# Shaping a minibinder against a bacterial HupH domain

Target sequence: MQKLQDIAVRVEGKDSANPPVNHSNATPVMHEVLHSLKQLKERGVAATIDLKSIPFGPGDEEELLHHLGCGEVSIELQSLGKSRICETLYPGVWLIDHYNAAGERVALSLEINRVPEIVKSQPEDISDAIIRLEQQLNPDSSA

Starting minibinder: NEEEEELIKKVQEIYKEILEELGLDPEDFESYIYIVEYEGELWVIAYFFSKDGSYMIRIILAPGGKYARVEIKKDDEEYKLRIKLENQ

A model of the two together, with the target as the first chain:
Amino acid sequence: MQKLQDIAVRVEGKDSANPPVNHSNATPVMHEVLHSLKQLKERGVAATIDLKSIPFGPGDEEELLHHLGCGEVSIELQSLGKSRICETLYPGVWLIDHYNAAGERVALSLEINRVPEIVKSQPEDISDAIIRLEQQLNPDSSA
Amino acid sequence: NEEEEELIKKVQEIYKEILEELGLDPEDFESYIYIVEYEGELWVIAYFFSKDGSYMIRIILAPGGKYARVEIKKDDEEYKLRIKLENQ
């Protein structure tokens, strides 16, 4: 049985009679990123971290994104709304930002994966492409 | 402080219940408990990682311990729970 004082506790945020110094709530997320990268490398398991579910204080999202940085790959998807996928400075860590048609952010997440799943062509779309190309190359429309 | 100690105790109780439900031994886990401030109130973000790397349990405990959001990942499977706490 593990007692309360035997567990490592890290306190971020204020806990004093004085005003708190700037604190980073990004550290918990970075710890999950590290764990997820280890699982990707060791077991080939991808992960998603839903950043909208994290209670961020003022500037914490900006600080997290600053620490993650921007890598070399940037992808933009056009669907009902805009989606932007950016490689971070950590290979395997992708920032994914989704907006709806009204321009509202509907999702912000990190995907830990070699390649983000959303950018892969779906088998159904490939099948459709084959049909369209066959029809173009063999236009006998004998119904 | 007393508020933080109460929140830590609540998150550990939730964690203990999850381990019991899953049949897992707390000695196989490492614990990281973060107390964070959001909109002037204290939240808890807690991680419990199995030493073999196969499990991650994340518990986000709302201010006053009103409810918790729990995510359990085992390898490539994930389970999400929302728990309301009676003392509210």
């Amino acid at each position: 049985m593990q007692k309360l004082q035997d567990i490592a506790v890290r306190v971020e945020g204020k806990d004093s009679a004085n005003p708190p110094v700037n604190h980073s709530n990004a550290t918990p997320v970075m710890h999950e990123v590290l764990h997820s990268l280890k699982q990707l490398k060791e077991r080939g398991v991808a992960a998603t971290i839903d950043l909208k579910s994290i209670p961020f204080g003022p500037g914490d999202e900006e600080e997290l994104l600053h620490h993650l940085g921007c890598g070399e790959v940037s992808i933009e998807l056009q669907s009902l709304g805009k989606s932007r996928i950016c490689e971070t400075l950590y290979p395997g860590v992708w920032l994914i930002d989704h907006y709806n048609a009204a321009g509202e952010r509907v999702a912000l997440s990190l995907e830990i994966n070699r390649v983000p799943e959303i950018v892969k062509s779906q088998p159904e779309d490939i099948s459709d492409a084959i049909i369209r190309l066959e029809q173009q190359l063999n236009p006998d429309s004998s119904a | 402080n007393e508020e933080e100690e109460e929140l830590i105790k609540k998150v550990q109780e939730i964690y203990k219940e999850i381990l019991e439900e899953l049949g897992l031994d707390p000695e196989d886990f490492e614990s990281y408990i973060y107390i964070v401030e959001y909109e002037g109130e204290l939240w808890v973000i807690a991680y419990f990682f199995s030493k073999d790397g196969s499990y991650m349990i994340r518990i986000i405990l709302a201010p006053g311990g009103k409810y918790a959001r729990v995510e359990i990942k085992k390898d490539d499977e994930e389970y999400k729970l929302r728990i309301k706490l009676e003392n509210q």

The target was a bacterial protein containing the HupH hydrogenase expression protein C-terminal domain. The 88-residue binder initially laid its strands across a target helix bearing P28, H31, E32 and H35 and a target loop spanning I54 to G57. Its first strand also formed backbone hydrogen bonds with target R10 and E12.

All structures and binding effects here were computed, and none is an experimental finding. Each variant was made from, and compared with, the parent sequence, meaning the best design up to that point. Mutations always refer to the binder.

## I35K, Y47F and M56N

Where these mutations were made, predicted affinity fell sharply. No reliable pose emerged, so only the chemistry offers clues. Y47F removed the hydroxyl that had hydrogen-bonded to target E32, M56N shortened a side chain resting against target E32 and H35, and I35K put a charge on the first strand.

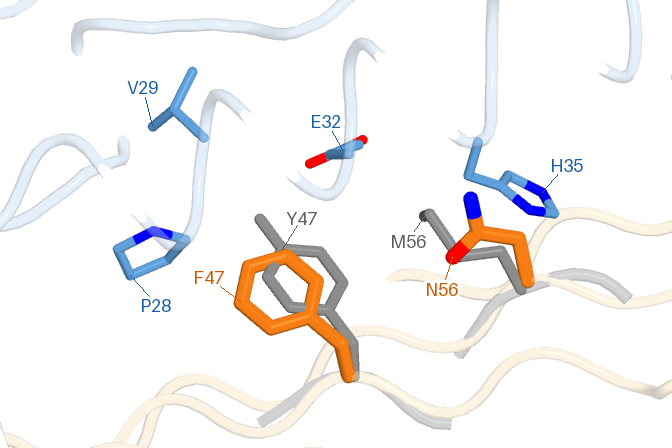
Y47F and M56N laid onto the parent's pose near target P28, E32 and H35, with old side chains gray, new ones orange and target residues blue. Dashes in these pictures mark polar contacts in a single prediction; a bond that most other predictions lack is treated as absent in the text.

## E37Q, I60P and K73D

From what the model said, this trio likely diminished binding greatly, and the complex could not be placed with confidence. K73D put an acid where lysine had formed a salt bridge with target E32. I60P introduced proline, a poor strand former, beside target I54 and P55. Either could have outweighed the conservative E37Q.

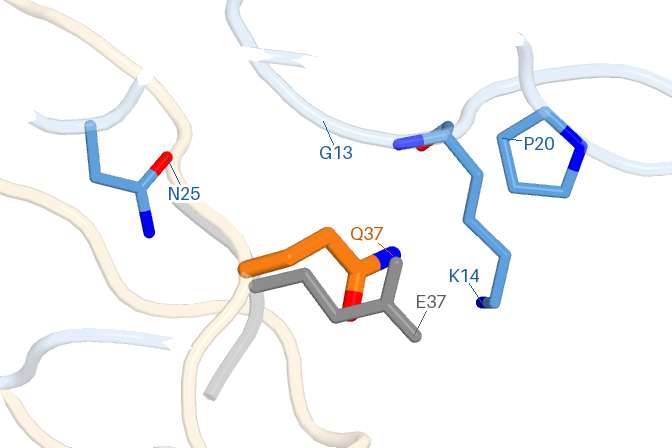
E37Q laid onto the parent's pose, with target G13, K14, P20 and N25.

## Y34R and E37P

This variant was expected to bind less tightly than the parent sequence, and its pose was uncertain. Binder Y34 had rested against target R10, T27 and P28 and hydrogen-bonded to target H31. Arginine there may have been repelled by target R10, while proline at 37 removed a backbone hydrogen-bond donor near target N25.

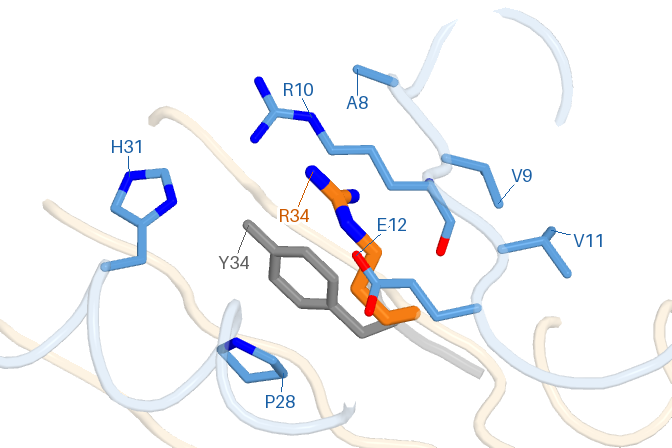
Y34R laid onto the parent's pose, with target R10, P28 and H31.

## I35V and E37P

This pair left predicted binding about as it was. The binder shifted, position 35 lost its backbone bonds to target R10 and E12, and binder P37 only grazed target N25. Since proline was tolerated here, Y34R became the likelier cause of the previous loss.

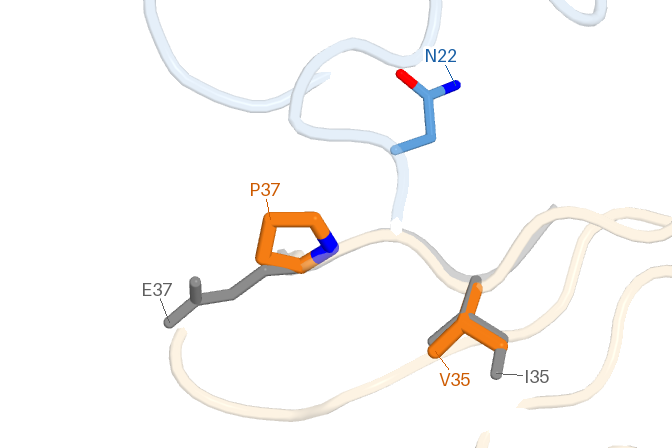
I35V and E37P near target N22, with the old binder laid onto the new pose.

## Q12E and K73R

Benchmarked against the parent sequence, this variant ranked higher for predicted binding, and both mutations were carried forward. In the fourth strand, R73 preserved lysine's salt bridge to target E32 and hydrogen bond to the target T48 backbone. In the helix, position 12 gave up target I7 for a faint contact with target L4, which binder K16 now also met. Arginine's broader charged group may suit its two partners, but neither mutation was tested alone.

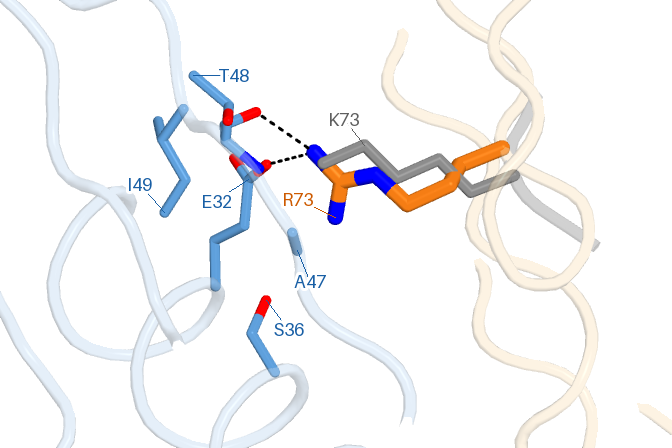
K73R with target E32, S36, A47, T48 and I49.

## E12D, Y34L and E37L

As a result of these mutations, computed affinity decreased. Leucine at 34 could not make tyrosine's hydrogen bond to target H31, and in a shifted pose it leaned on target N25 instead of P28. Binder D12 and K16 lost touch with target L4, and binder L37 made only glancing contacts.

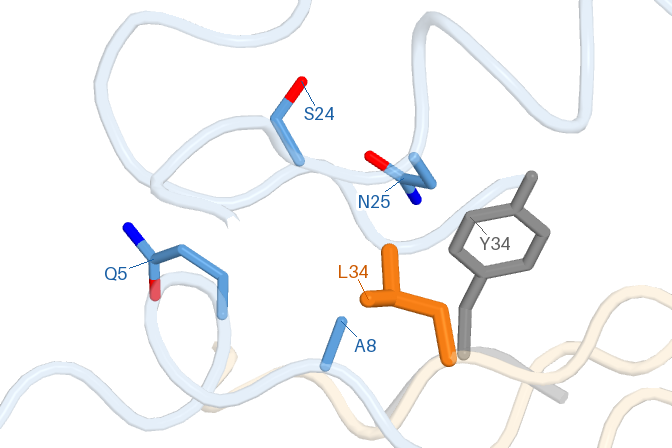
Y34L near target S24 and N25, with the old binder laid onto the new pose.

## L24P, E27D and E37L

With these mutations, predicted affinity slipped. Neither loop position, 24 or 27, held a lasting contact afterward, and position 37 lost its light touch on target H23 and N25. Binder E27 had sat unfavorably near target D6, so the contacts explain the decline poorly.

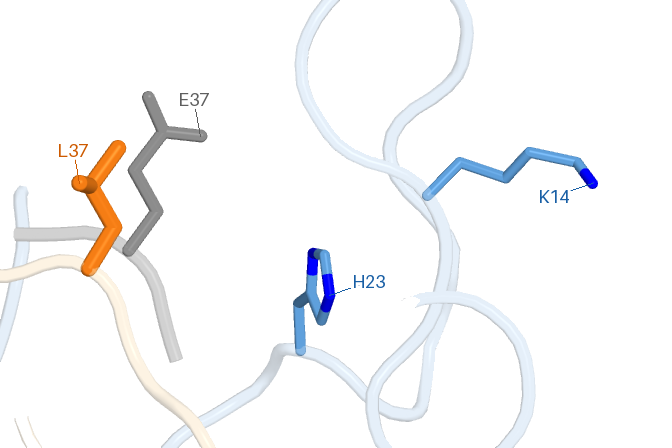
E37L with target K14 and H23.

## Y34G, Y38H and D75G

According to the model, these mutations likely enhanced binding greatly, and the variant became the parent sequence. The binder settled into a new pose, with its I33 hydrogen-bonded backbone to backbone with target N22 and its I35 against target V21. Binder H38 stayed against target P55 and F56 and added a hydrogen bond to the F56 backbone.

Removing the ring at 34 plausibly let the target loop approach the first strand, which arginine and leucine would not have allowed. The gain came despite losing binder Y34's bond to target H31 and binder D75's salt bridge to target R43, and it cannot be assigned to one mutation.

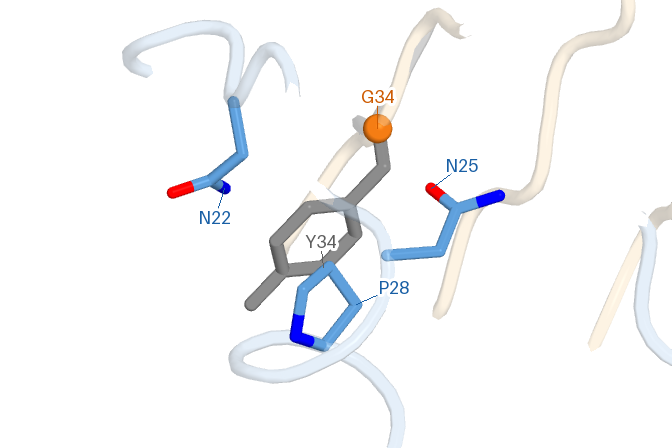
Y34G near target N22, N25 and P28, with the old binder laid onto the new pose.

## Y32N and M56F

This variant was predicted to bind far less tightly than the parent sequence. Yet binder N32 added hydrogen bonds to target N22 and H31, and binder F56 still met target E32 and H35. The pose moved, perhaps to accommodate a rigid ring in place of flexible methionine. New hydrogen bonds need not repay the cost of burying a polar group.

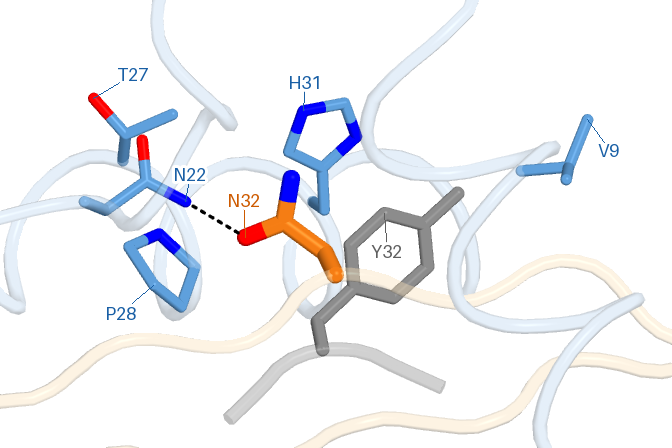
Y32N with target N22, T27, P28 and H31.

## S31T, I35V and G75M

These mutations weakened modelled binding severely. Binder V35 kept isoleucine's contacts with target V21 and N22, while binder T31 pressed more closely on target P19 and binder M75 on target R43. The contacts leave the loss unexplained, though the binder's loop may have depended on glycine's flexibility at 75.

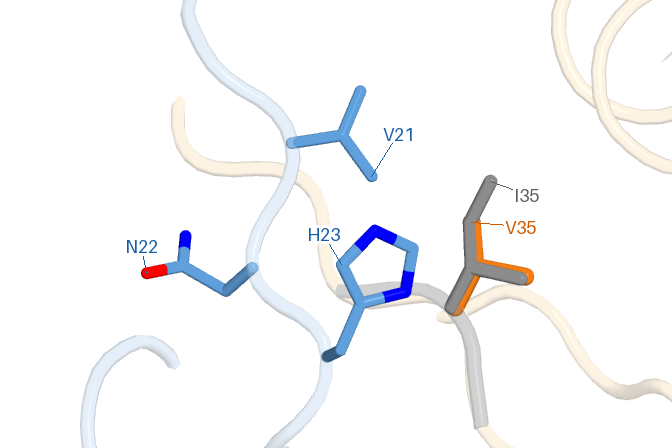
I35V with target V21, N22 and H23.

## S54Y, I60L and G75Q

Against the parent sequence, this variant ranked far lower for predicted binding. Binder L60 still met target P55, and binder Q75 reached target R43, which binder Y54 only brushed. However, the pose shifted, separating binder V36 from target G57 and binder H38 from target F56. A long side chain at 75 had again accompanied a large loss.

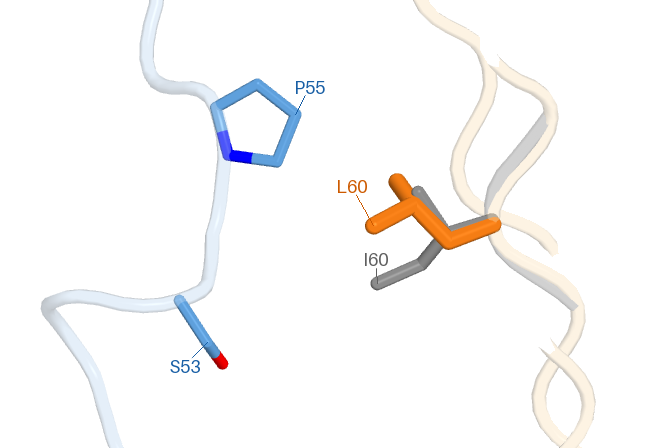
I60L near target S53 and P55, with the old binder laid onto the new pose.

## I33E and I60F

Computed affinity decreased steeply as a result of this pair. Binder E33 lost isoleucine's backbone bonds to target N22 and its close fit against target P19. The larger binder F60 reached target I54 as well as P55, but the binder moved and its V36 left target G57. Losing the backbone pairing was a plausible cause.

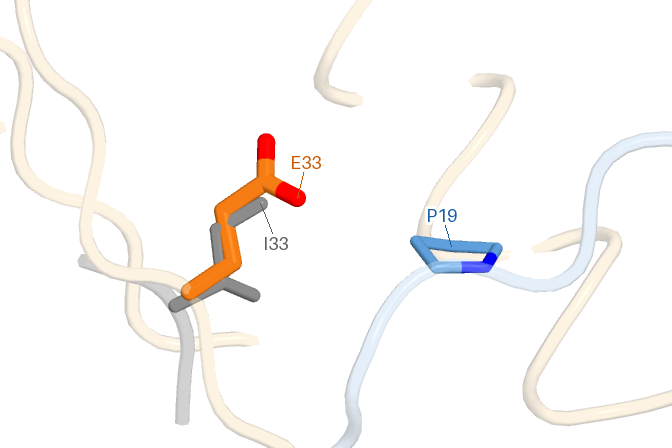
I33E near target P19, with the old binder laid onto the new pose.

## M56F and D76N

Where this pair was introduced, predicted affinity dropped a long way. Binder F56 retained methionine's contacts with target E32 and H35, and binder N76 loosened its hold on target V45. These modest changes hardly explain the drop, but both variants containing M56F fared badly, suggesting that a ring fits poorly against this helix.

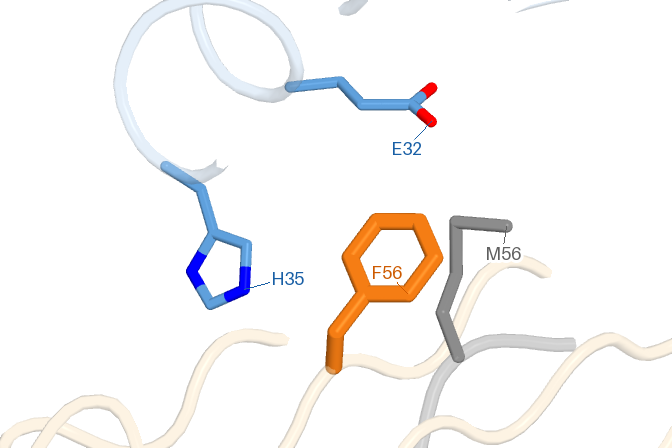
M56F with target E32 and H35.

## V36Q and W43M

From what the model said, these mutations likely had little effect on binding, and they were not kept. The longer binder Q36 hydrogen-bonded to target D60, and binder M43 took over tryptophan's contact with target P55. Binder H38, however, lost its hold on target P55 and F56, so gains and losses may have cancelled.

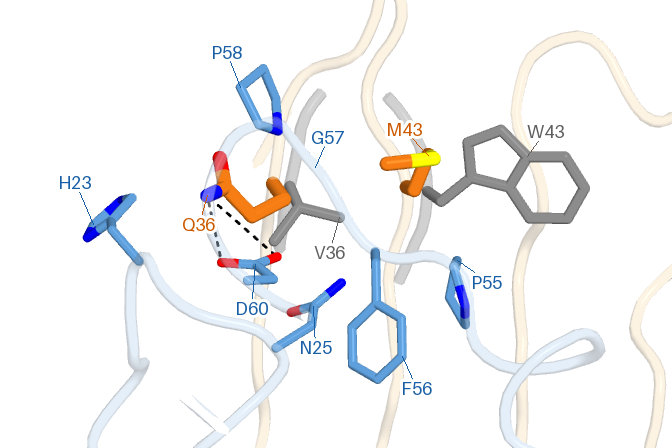
V36Q and W43M with target N25, P55, F56, G57 and D60.

## E37V, S54D and M56A

This variant was expected to bind much less tightly than the parent sequence. Position 37 remained peripheral, and binder D54 gained a salt bridge to target R43. But binder A56 no longer reached target E32, and in the altered pose binder R58 lost its salt bridge to that residue. The new ion pair apparently could not compensate.

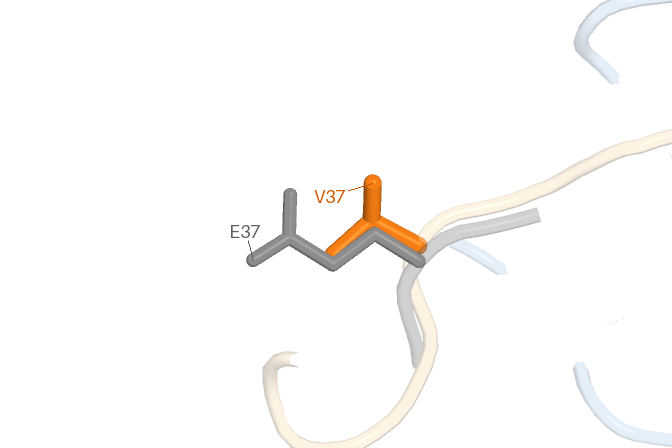
E37V, with no target residue close enough to be drawn.

## Y32V and I45L

This pair strengthened predicted binding and was carried forward. With a shift in pose, binder V32 kept its contact with target H31, binder L45 stayed against target N25 and I54, and both now reached target P28. Proline's nonpolar ring suits aliphatic neighbors, which may explain why valine at 32 fared better than asparagine, although each came with another mutation.

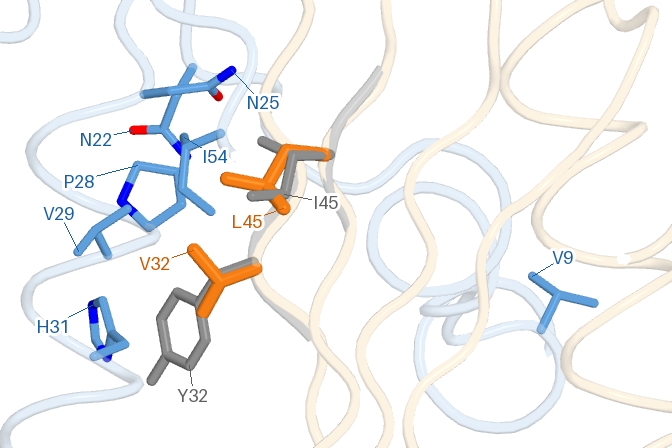
Y32V and I45L with target N25, P28, H31 and I54.

## I33S, M56R and R69N

Benchmarked against the parent sequence, this variant ranked about equally for predicted binding and was set aside. Binder S33 preserved the backbone bonds to target N22, so isoleucine was not essential for them. Binder R56 lay along target E32 and H35 and took over binder R58's salt bridge to E32. Binder R58 in turn hydrogen-bonded to target S53, which position 69 had released. The arginines seem to have traded roles.

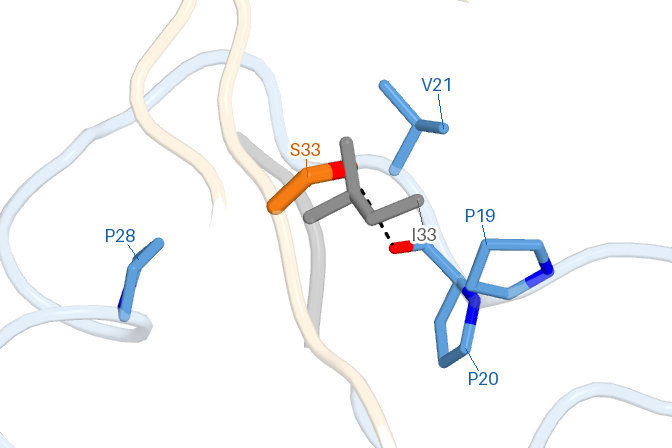
I33S with target P19, P20, V21 and P28.

## E4A and I35L

With these mutations, computed affinity held roughly steady, and the parent sequence stayed. Binder A4 gave up only a faint contact with target H23. Binder L35 matched isoleucine in covering target V21 and pairing with the target N22 backbone, as might be expected of an equally large nonpolar residue.

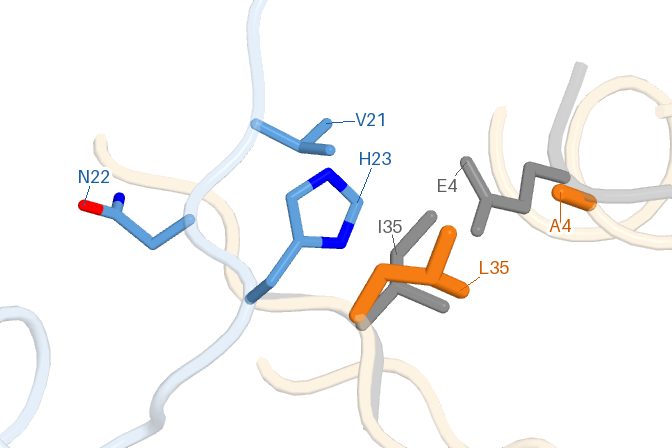
E4A and I35L with target V21, N22 and H23.

## I35V, M56S and R73F

Where these mutations were made, predicted affinity declined. Binder V35 kept its contacts, but binder S56 reached only target H35, and binder F73 lost arginine's bonds to target E32 and the T48 backbone. Withdrawing both side chains from target E32 was the most plausible cause.

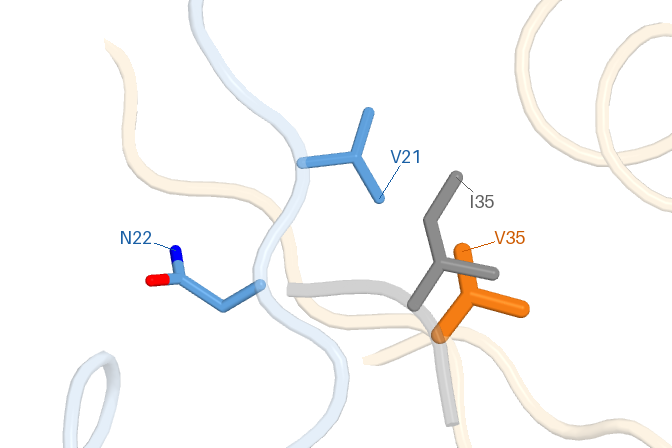
I35V with target V21 and N22.

## The final design

The best design carried Q12E, Y32V, Y34G, Y38H, I45L, K73R and D75G. It was predicted to bind far better than the starting sequence, with a confidently modelled interface.

Final sequence: NEEEEELIKKVEEIYKEILEELGLDPEDFESVIGIVEHEGELWVLAYFFSKDGSYMIRIILAPGGKYARVEIRKGDEEYKLRIKLENQ

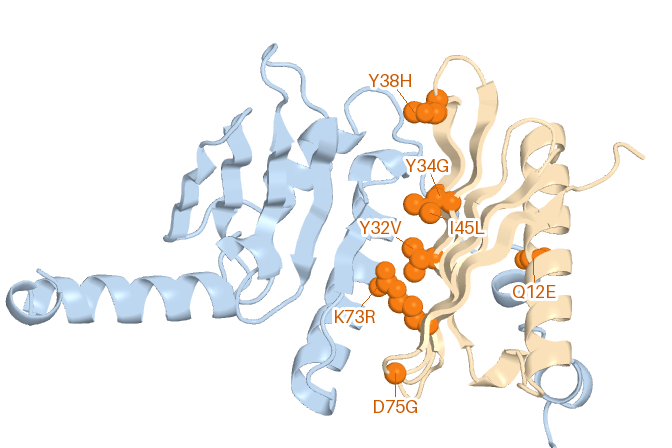
The final complex, with the target pale blue, the binder pale orange and side chains that differ from the start as orange spheres.

## What this target wants from a binder

The predictions favored surrounding target E32 with complementary groups: arginines at binder positions 58 and 73 and a tyrosine hydroxyl at 47. Binder position 56 suited a long, flexible side chain, methionine or arginine, lying beside binder F49 against the target helix.

They also favored backbone pairing of binder positions 33 and 35 with target N22, with glycine between them and isoleucine or leucine at 35 covering target V21. Binder V32 and L45 supplied aliphatic surfaces for target P28. Binder H38, W43 and I60 gathered around target P55, with the histidine also bonding to the target F56 backbone.

Changes to avoid, on these predictions, were short or aromatic residues at binder position 56, loss of the positive charge at 73, glutamate at 33, replacement of I60, and long side chains in place of G75. Because mutations always came in groups, each preference remains an inference. Added hydrogen bonds or salt bridges did not by themselves ensure better predicted binding.